The target is a predicted transcriptional regulator, or possibly one domain of it.

Target sequence: MSSRKIKNVDLFNDALISERRKQTILTSALLENLANIIIARALCVKESVELLRQESDKIQNQINQ

Its site consists of two helical stretches and the loop between them, where aliphatic side chains lie among polar and charged ones. The binder is an 84-residue minibinder that meets this surface with helices 1 and 3 and neighbouring loops.

Starting design: SSNKEDIKELIYELLKFVNLQIGLTVDSDDLEEVALEVEEAVLEVAAGADDEDDVAEVIMEIVEKVIKIFKRHIPRPDKKKKKD

Predicted starting complex, target first:
């Protein structure tokens, strides 16, 4: 029983690490995509601020729901 | 002139966006460290910003710094075979 419990903790930690890697990679890709949108659409500073506010509002709504 | 103030507003809004992303994706154990590293990196860019910078340069510098911070905090699959 003790050996099996230790093995299950290792499997859980591996799954948790894998999930954290996926989430971090996704967040990095979202940031890169935002920068690419600003560059590709040639947004000025004020348009870029508005885009950032819109994306922040979307995230805040996800957190609140 | 007004470009510098507009760039500072952009940097502030980018920091707010990144802080929300940190809260959704970074594990609770790493949140404070990642948030402090991001704030320091963003403030460094803000301190160096001037009227000659354009939006693309400022955004890319911040995004590159933030992505490096996120990558340092990606858990490596540390498959140490404990030989206990």
């Amino acid at each position: 029983m003790s050996s099996r419990k230790i093995k299950n903790v290792d499997l859980f930690n591996d799954a948790l690490i894998s999930e954290r890697r996926k989430q971090t990679i996704l967040t990095s890709a979202l940031l890169e995509n935002l920068a690419n949108i600003i560059i590709a659409r040639a947004l000025c500073v004020k348009e870029s601020v508005e885009l950032l506010r819109q994306e922040s509002d979307k995230i805040q709504n996800q957190i609140n729901q | 002139s007004s470009n510098k103030e507009d760039i500072k507003e952009l940097i502030y809004e980018l920091l707010k966006f990144v802080n929300l992303q940190i809260g959704l994706t970074v594990d609770s154990d790493d949140l404070e460290e990642v948030a402090l590293e991001v704030e320091e990196a963003v403030l460094e860019v803000a301190a160096g910003a001037d009227d000659e910078d354009d939006v693309a340069e400022v955004i890319m510098e911040i995004v590159e710094k933030v992505i490096k911070i996120f990558k340092r905090h990606i858990p490596r699959p540390d498959k140490k075979k404990k030989k206990d």

All structures and binding outcomes described here come from computation, not from experiment. Each mutant carries one binder substitution and is compared with the running best from which it is made, initially the starting design.

## Mutant 1: Gln21Leu

Gln21Leu replaces a helix 1 glutamine that rests against target Thr27 and Ile59. The modelled interaction gets much stronger, and the substitution is carried forward. Leu21 keeps target Thr27 and exchanges Ile59 for Leu31, which binder Val18 now also reaches, although binder Glu13, Asp27 and Phe70 lose some packing. A nonpolar side chain probably suits this aliphatic patch better than an amide, which is costly to bury.

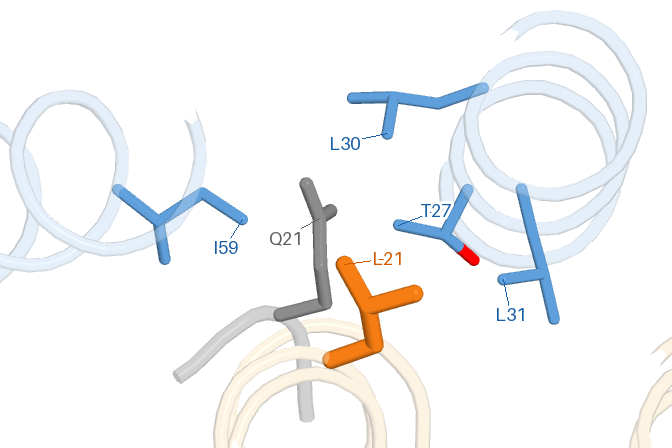
Gln21Leu beside target Thr27, Leu30, Leu31 and Ile59, with the old side chain gray, the new one orange and target residues blue. The close-ups each come from a single predicted structure, whose polar contacts are dashed; the text goes by what most predictions agree on, which may be fewer bonds.

## Mutant 2: Leu14Phe

Leu14Phe enlarges a helix 1 residue in contact with target Leu52. The mutant scores below the running best. Phe14 retains target Leu52 and extends to Leu31, while binder Val18 loses its contact there, suggesting that the ring disturbs neighbouring packing.

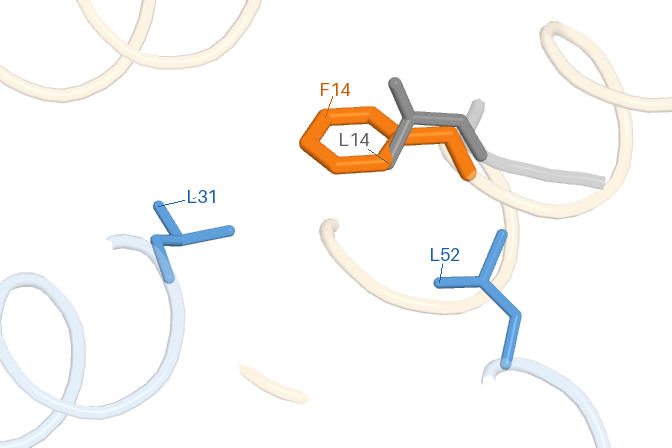
Leu14Phe with target Leu31 and Leu52.

## Mutant 3: Ala56Asn

In helix 3, Ala56Asn alters a residue that only grazes target Ile39. Computed binding goes down. Asn56 sits more fully against that isoleucine, but pressing an amide onto hydrocarbon probably costs more in lost hydration than the contact repays.

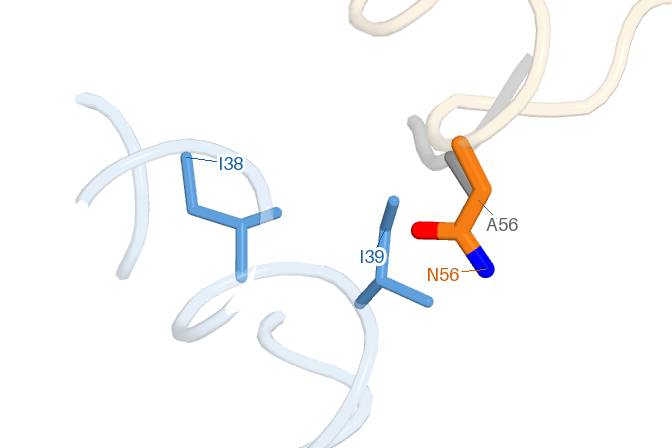
Ala56Asn beside target Ile38 and Ile39.

## Mutant 4: Arg76Lys

Arg76Lys changes a loop residue in marginal contact with target Ile17. It is predicted to be tolerated, without gain, and the running best is unchanged. Lys76 is equally peripheral, and binder Asp27 regains packing against target Arg20. With the charge conserved, there is presumably little to disturb.

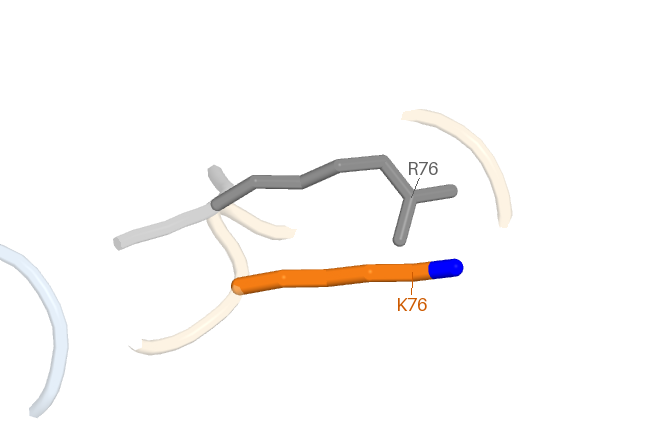
Arg76Lys, with no target residue near enough to be drawn.

## Mutant 5: Phe70Gln

Phe70Gln removes a helix 3 ring that lightly brushes target Thr24, Thr27 and Ser28. The modelled interaction gets much weaker. Gln70 forms a hydrogen bond to target Ser28, while binder Thr25 trades its hydrogen bond to target Thr27 for packing against Gln23 and Thr27. Binder Leu20 also reaches target Gln60. These shifts hardly explain so large a loss; the ring may support the binder's own fold.

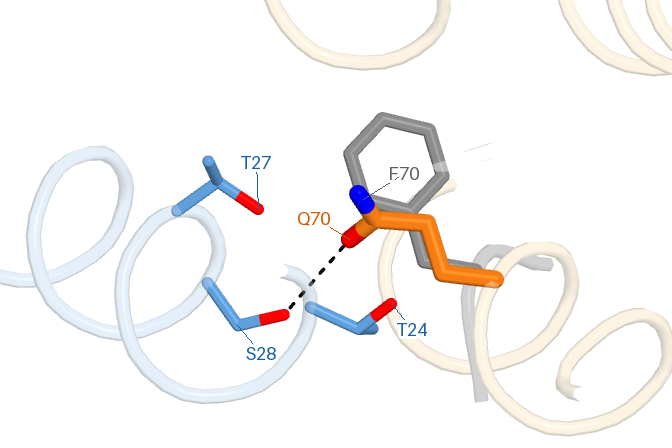
Phe70Gln with target Thr24, Thr27 and Ser28.

## Mutant 6: Leu21Ile

Leu21Ile puts an isomer in place of the helix 1 leucine lying against target Thr27 and Leu31. The mutant is far inferior by the score. No reliable bound arrangement emerges, so its contacts cannot be interpreted. Since leucine far outscores both glutamine and isoleucine, the position seems to need shape as well as hydrophobicity, and branching next to the backbone may not fit.

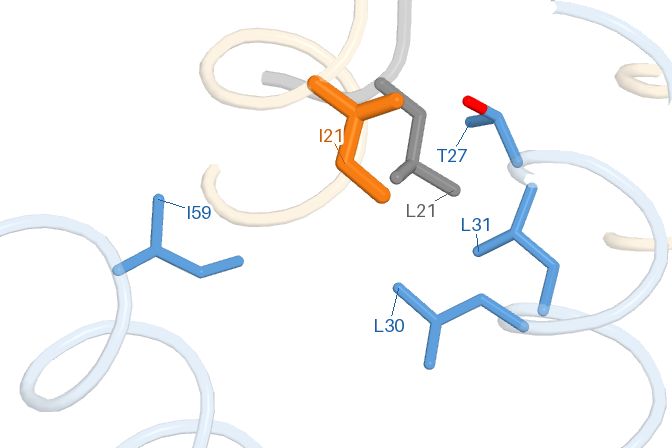
Leu21Ile among target Thr27, Leu30, Leu31 and Ile59.

## Mutant 7: Asp6Asn

Asp6Asn neutralises a residue early in helix 1 that touches target Val45. Computed binding stays about level, and Asp6 is retained. Asn6 makes the same contact, and binder Glu13 regains target Leu52. The charge appears unimportant beside this nonpolar partner.

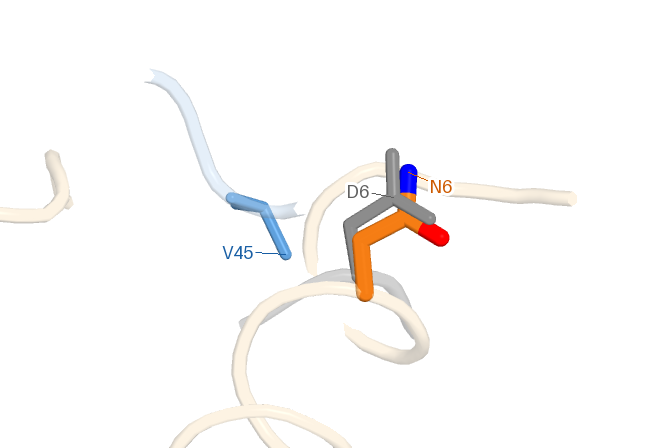
Asp6Asn next to target Val45.

## Mutant 8: Val63Leu

Val63Leu lengthens a helix 3 side chain seated against target Leu31 and Ala35. The substitution is predicted to be severely damaging. The binder can no longer be placed on the target with confidence. One possibility is that the helices approach too closely here to admit a longer side chain.

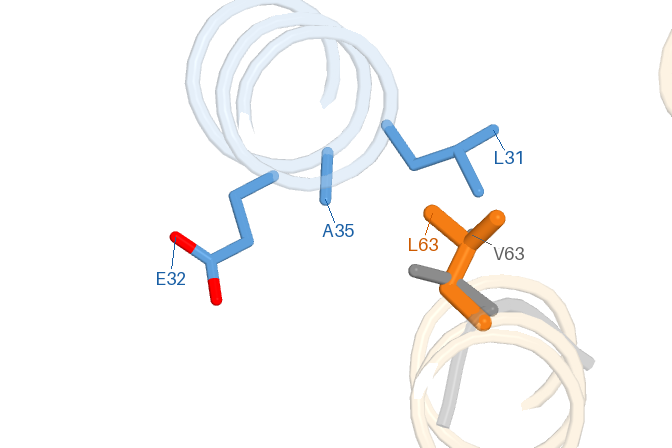
Val63Leu with target Leu31, Glu32 and Ala35.

## Mutant 9: Ile7Val

Ile7Val trims a helix 1 residue that scarcely reaches target Val45. The mutant scores on a par with the running best and is not carried forward. Val7 keeps the glancing contact, and binder Glu13 picks up target Leu52. The deleted methyl group probably contributes little to the interface.

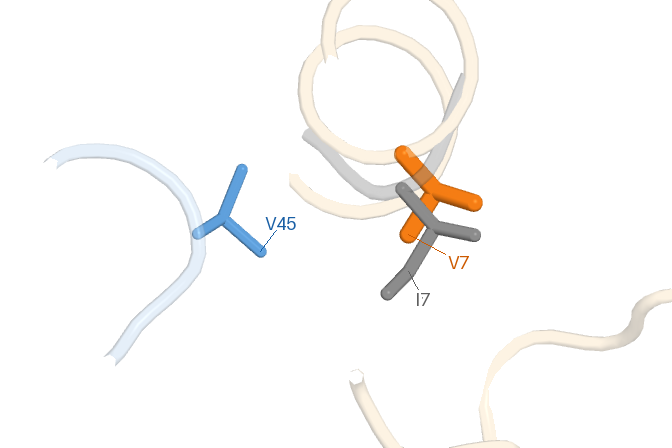
Ile7Val near target Val45.

## Mutant 10: Val55Lys

Val55Lys introduces a charge where helix 3 meets target Val45. The modelled interaction gets weaker. Lys55 keeps that contact and donates a hydrogen bond to the backbone of target Leu43, while binder Asp27 and Ala56 gain packing on target Arg20 and Ile39, respectively. The cost of partly burying a flexible, charged side chain may outweigh these additions.

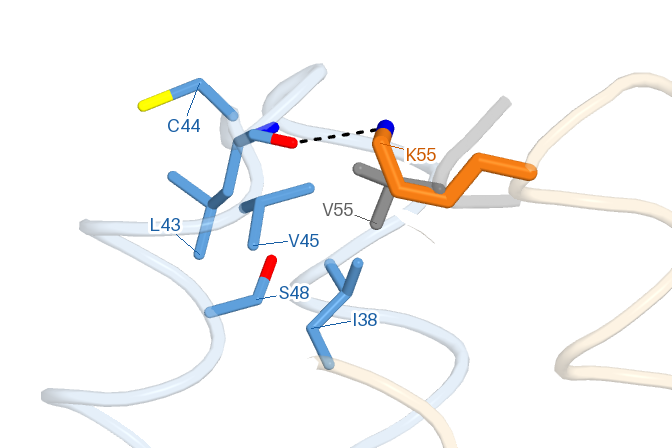
Val55Lys with target Ile38, Leu43, Cys44, Val45 and Ser48.

## Mutant 11: Ile74Pro

In the loop after helix 3, Ile74Pro replaces a side chain lying across target Arg21 and Thr24. Computed binding goes down sharply. Pro74 loses target Thr24 and only skims Arg21. Proline probably lacks the necessary reach, and its constrained backbone may also redirect the loop.

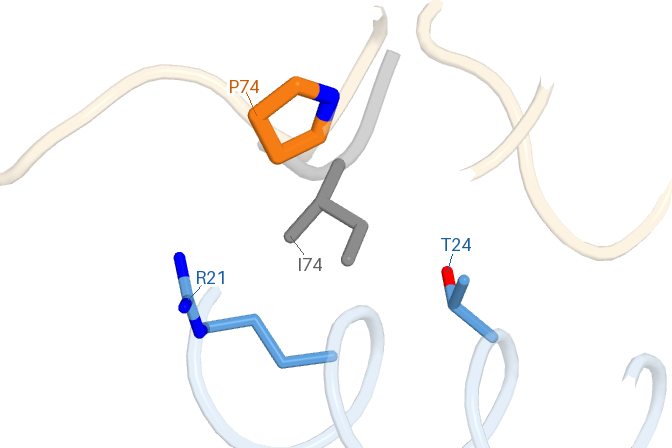
Ile74Pro beside target Arg21 and Thr24.

## Mutant 12: Leu24Met

Leu24Met changes a helix 1 residue resting on target Ile63. The substitution is predicted to be tolerated, but Leu24 stays in the running best. Met24 contacts target Ile59 instead, and binder Glu13 gains target Leu52. One hydrophobic contact apparently stands in for another.

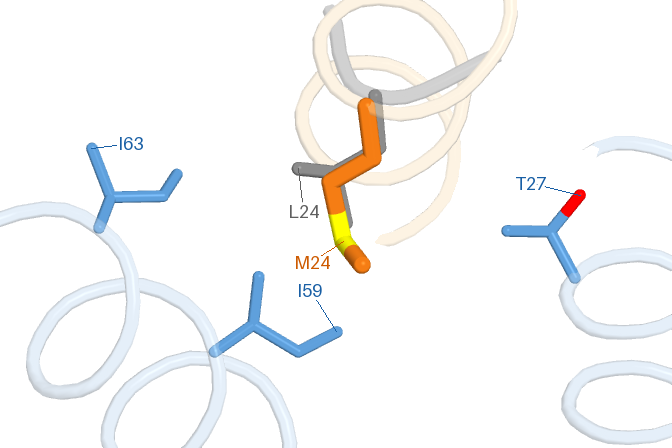
Leu24Met with target Thr27, Ile59 and Ile63.

## Mutant 13: Ile59Leu

Ile59Leu moves the branch point of the binder's Ile59, which lies in helix 3 against target Ala35 and Ile38. The mutant is inferior by the score. Leu59 keeps these partners, while binder Glu9 gains target Val49 and binder Ala56 gains target Ile39. The contacts do not explain the decline, which may reflect finer differences in fit.

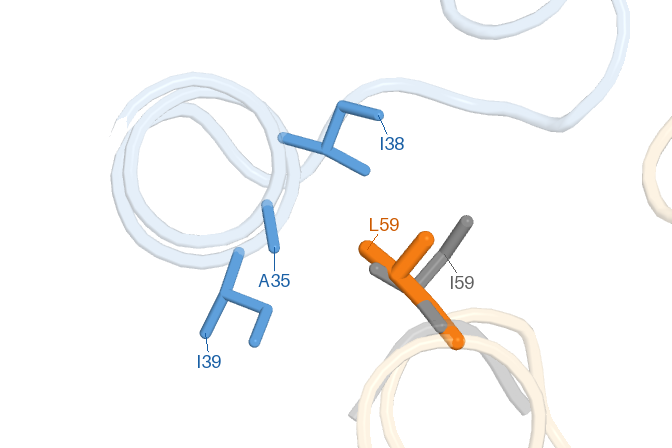
Binder Ile59Leu against target Ala35, Ile38 and Ile39.

## Mutant 14: Leu14Ile

Leu14Ile reshapes the helix 1 leucine that meets target Leu52. Computed binding goes down. Ile14 hardly reaches that partner, and binder Leu21 loses target Leu31. As phenylalanine is also unfavourable here, leucine seems to offer sufficient reach without unsettling the packing around target Leu31.

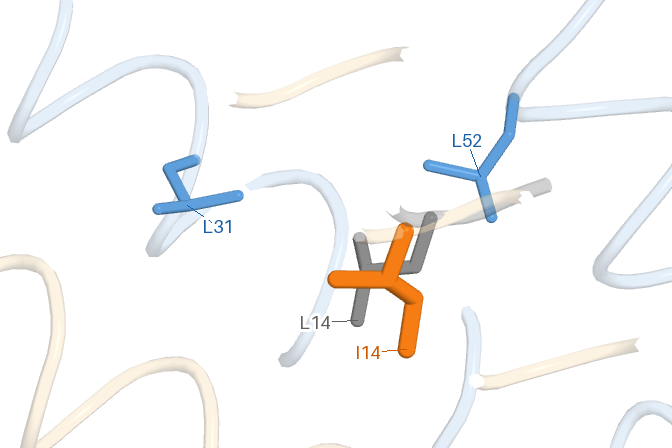
Leu14Ile with target Leu31 and Leu52.

## Mutant 15: Leu20Asn

Leu20Asn places an amide where helix 1 covers target Ser56 and Ile59. The mutant scores far below the running best. Asn20 retains target Ile59 and forms a hydrogen bond to the backbone of Ser56. Binder Phe17 loses that serine, although binder Glu13 and Leu21 gain target Leu52 and Ile59, respectively. The hydrogen bond probably cannot compensate for the loss of leucine's nonpolar surface.

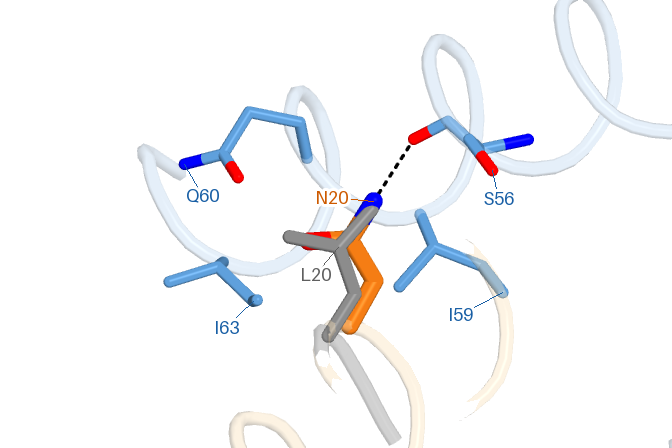
Leu20Asn with target Ser56, Ile59, Gln60 and Ile63.

## Mutant 16: Phe17Val

Phe17Val shrinks a helix 1 residue that touches target Leu30, Leu31, Leu34, Leu52, Glu55, Ser56 and Ile59. Computed binding goes up greatly, and the mutant becomes the running best. Val17 keeps only target Leu52, Glu55 and Ser56. Binder Glu9, Glu13 and Leu21 gain target Val49, Leu52 and Ile59, respectively, while binder Val18 loses target Leu31. The ring may act as a wedge, whose removal lets helix 1 settle along the target.

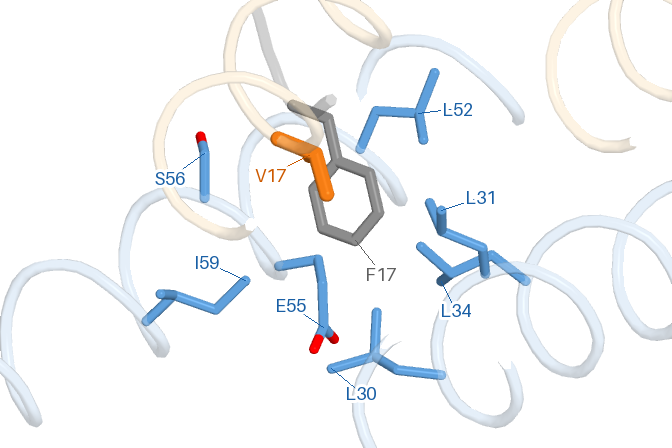
Phe17Val among target Leu30, Leu31, Leu34, Leu52, Glu55, Ser56 and Ile59.

## The resulting design and the target's preferences

The overall best is Phe17Val/Gln21Leu, which scores far above the starting design and has a confidently predicted interface.

Final design: SSNKEDIKELIYELLKVVNLLIGLTVDSDDLEEVALEVEEAVLEVAAGADDEDDVAEVIMEIVEKVIKIFKRHIPRPDKKKKKD

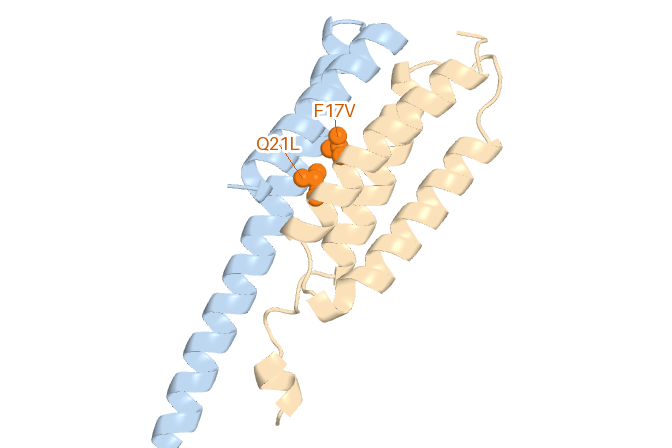
The final complex, with the target pale blue, the binder pale orange and the side chains changed by Phe17Val/Gln21Leu as orange spheres.

The predictions favor a largely aliphatic binding face of closely matched shape. On binder helix 1, Leu10 covers target Ser48 and Val49, Leu14 and the compact Val17 meet target Leu52, and Leu20 lies over target Ser56, Ile59 and Gln60. Binder Leu21 bridges both target helices through Thr27, Leu30, Leu31 and Ile59. On helix 3, the favored residues are Val55 against target Val45, Ile59 against target Ala35 and Ile38, and Val63 against target Leu31. Binder Phe70 is preferred to glutamine despite little direct contact, and Ile74 extends the packing into the loop.

Salt bridges from binder Glu9 and Glu13 to target Arg53, and from binder Asp27 to target Arg20, flank this face, although no mutant tests them directly. Binder positions 6, 7, 24 and 76 accept conservative substitutions with little predicted effect.

The predictions argue against the polar replacements tried at binder positions 20, 55, 56 and 70, even where they add a hydrogen bond, and against glutamine at 21, phenylalanine at 14 or 17, and proline at 74. Nor do they treat aliphatic residues as interchangeable: they favor leucine over isoleucine at 14 and 21, but isoleucine at 59 and valine at 63 over leucine.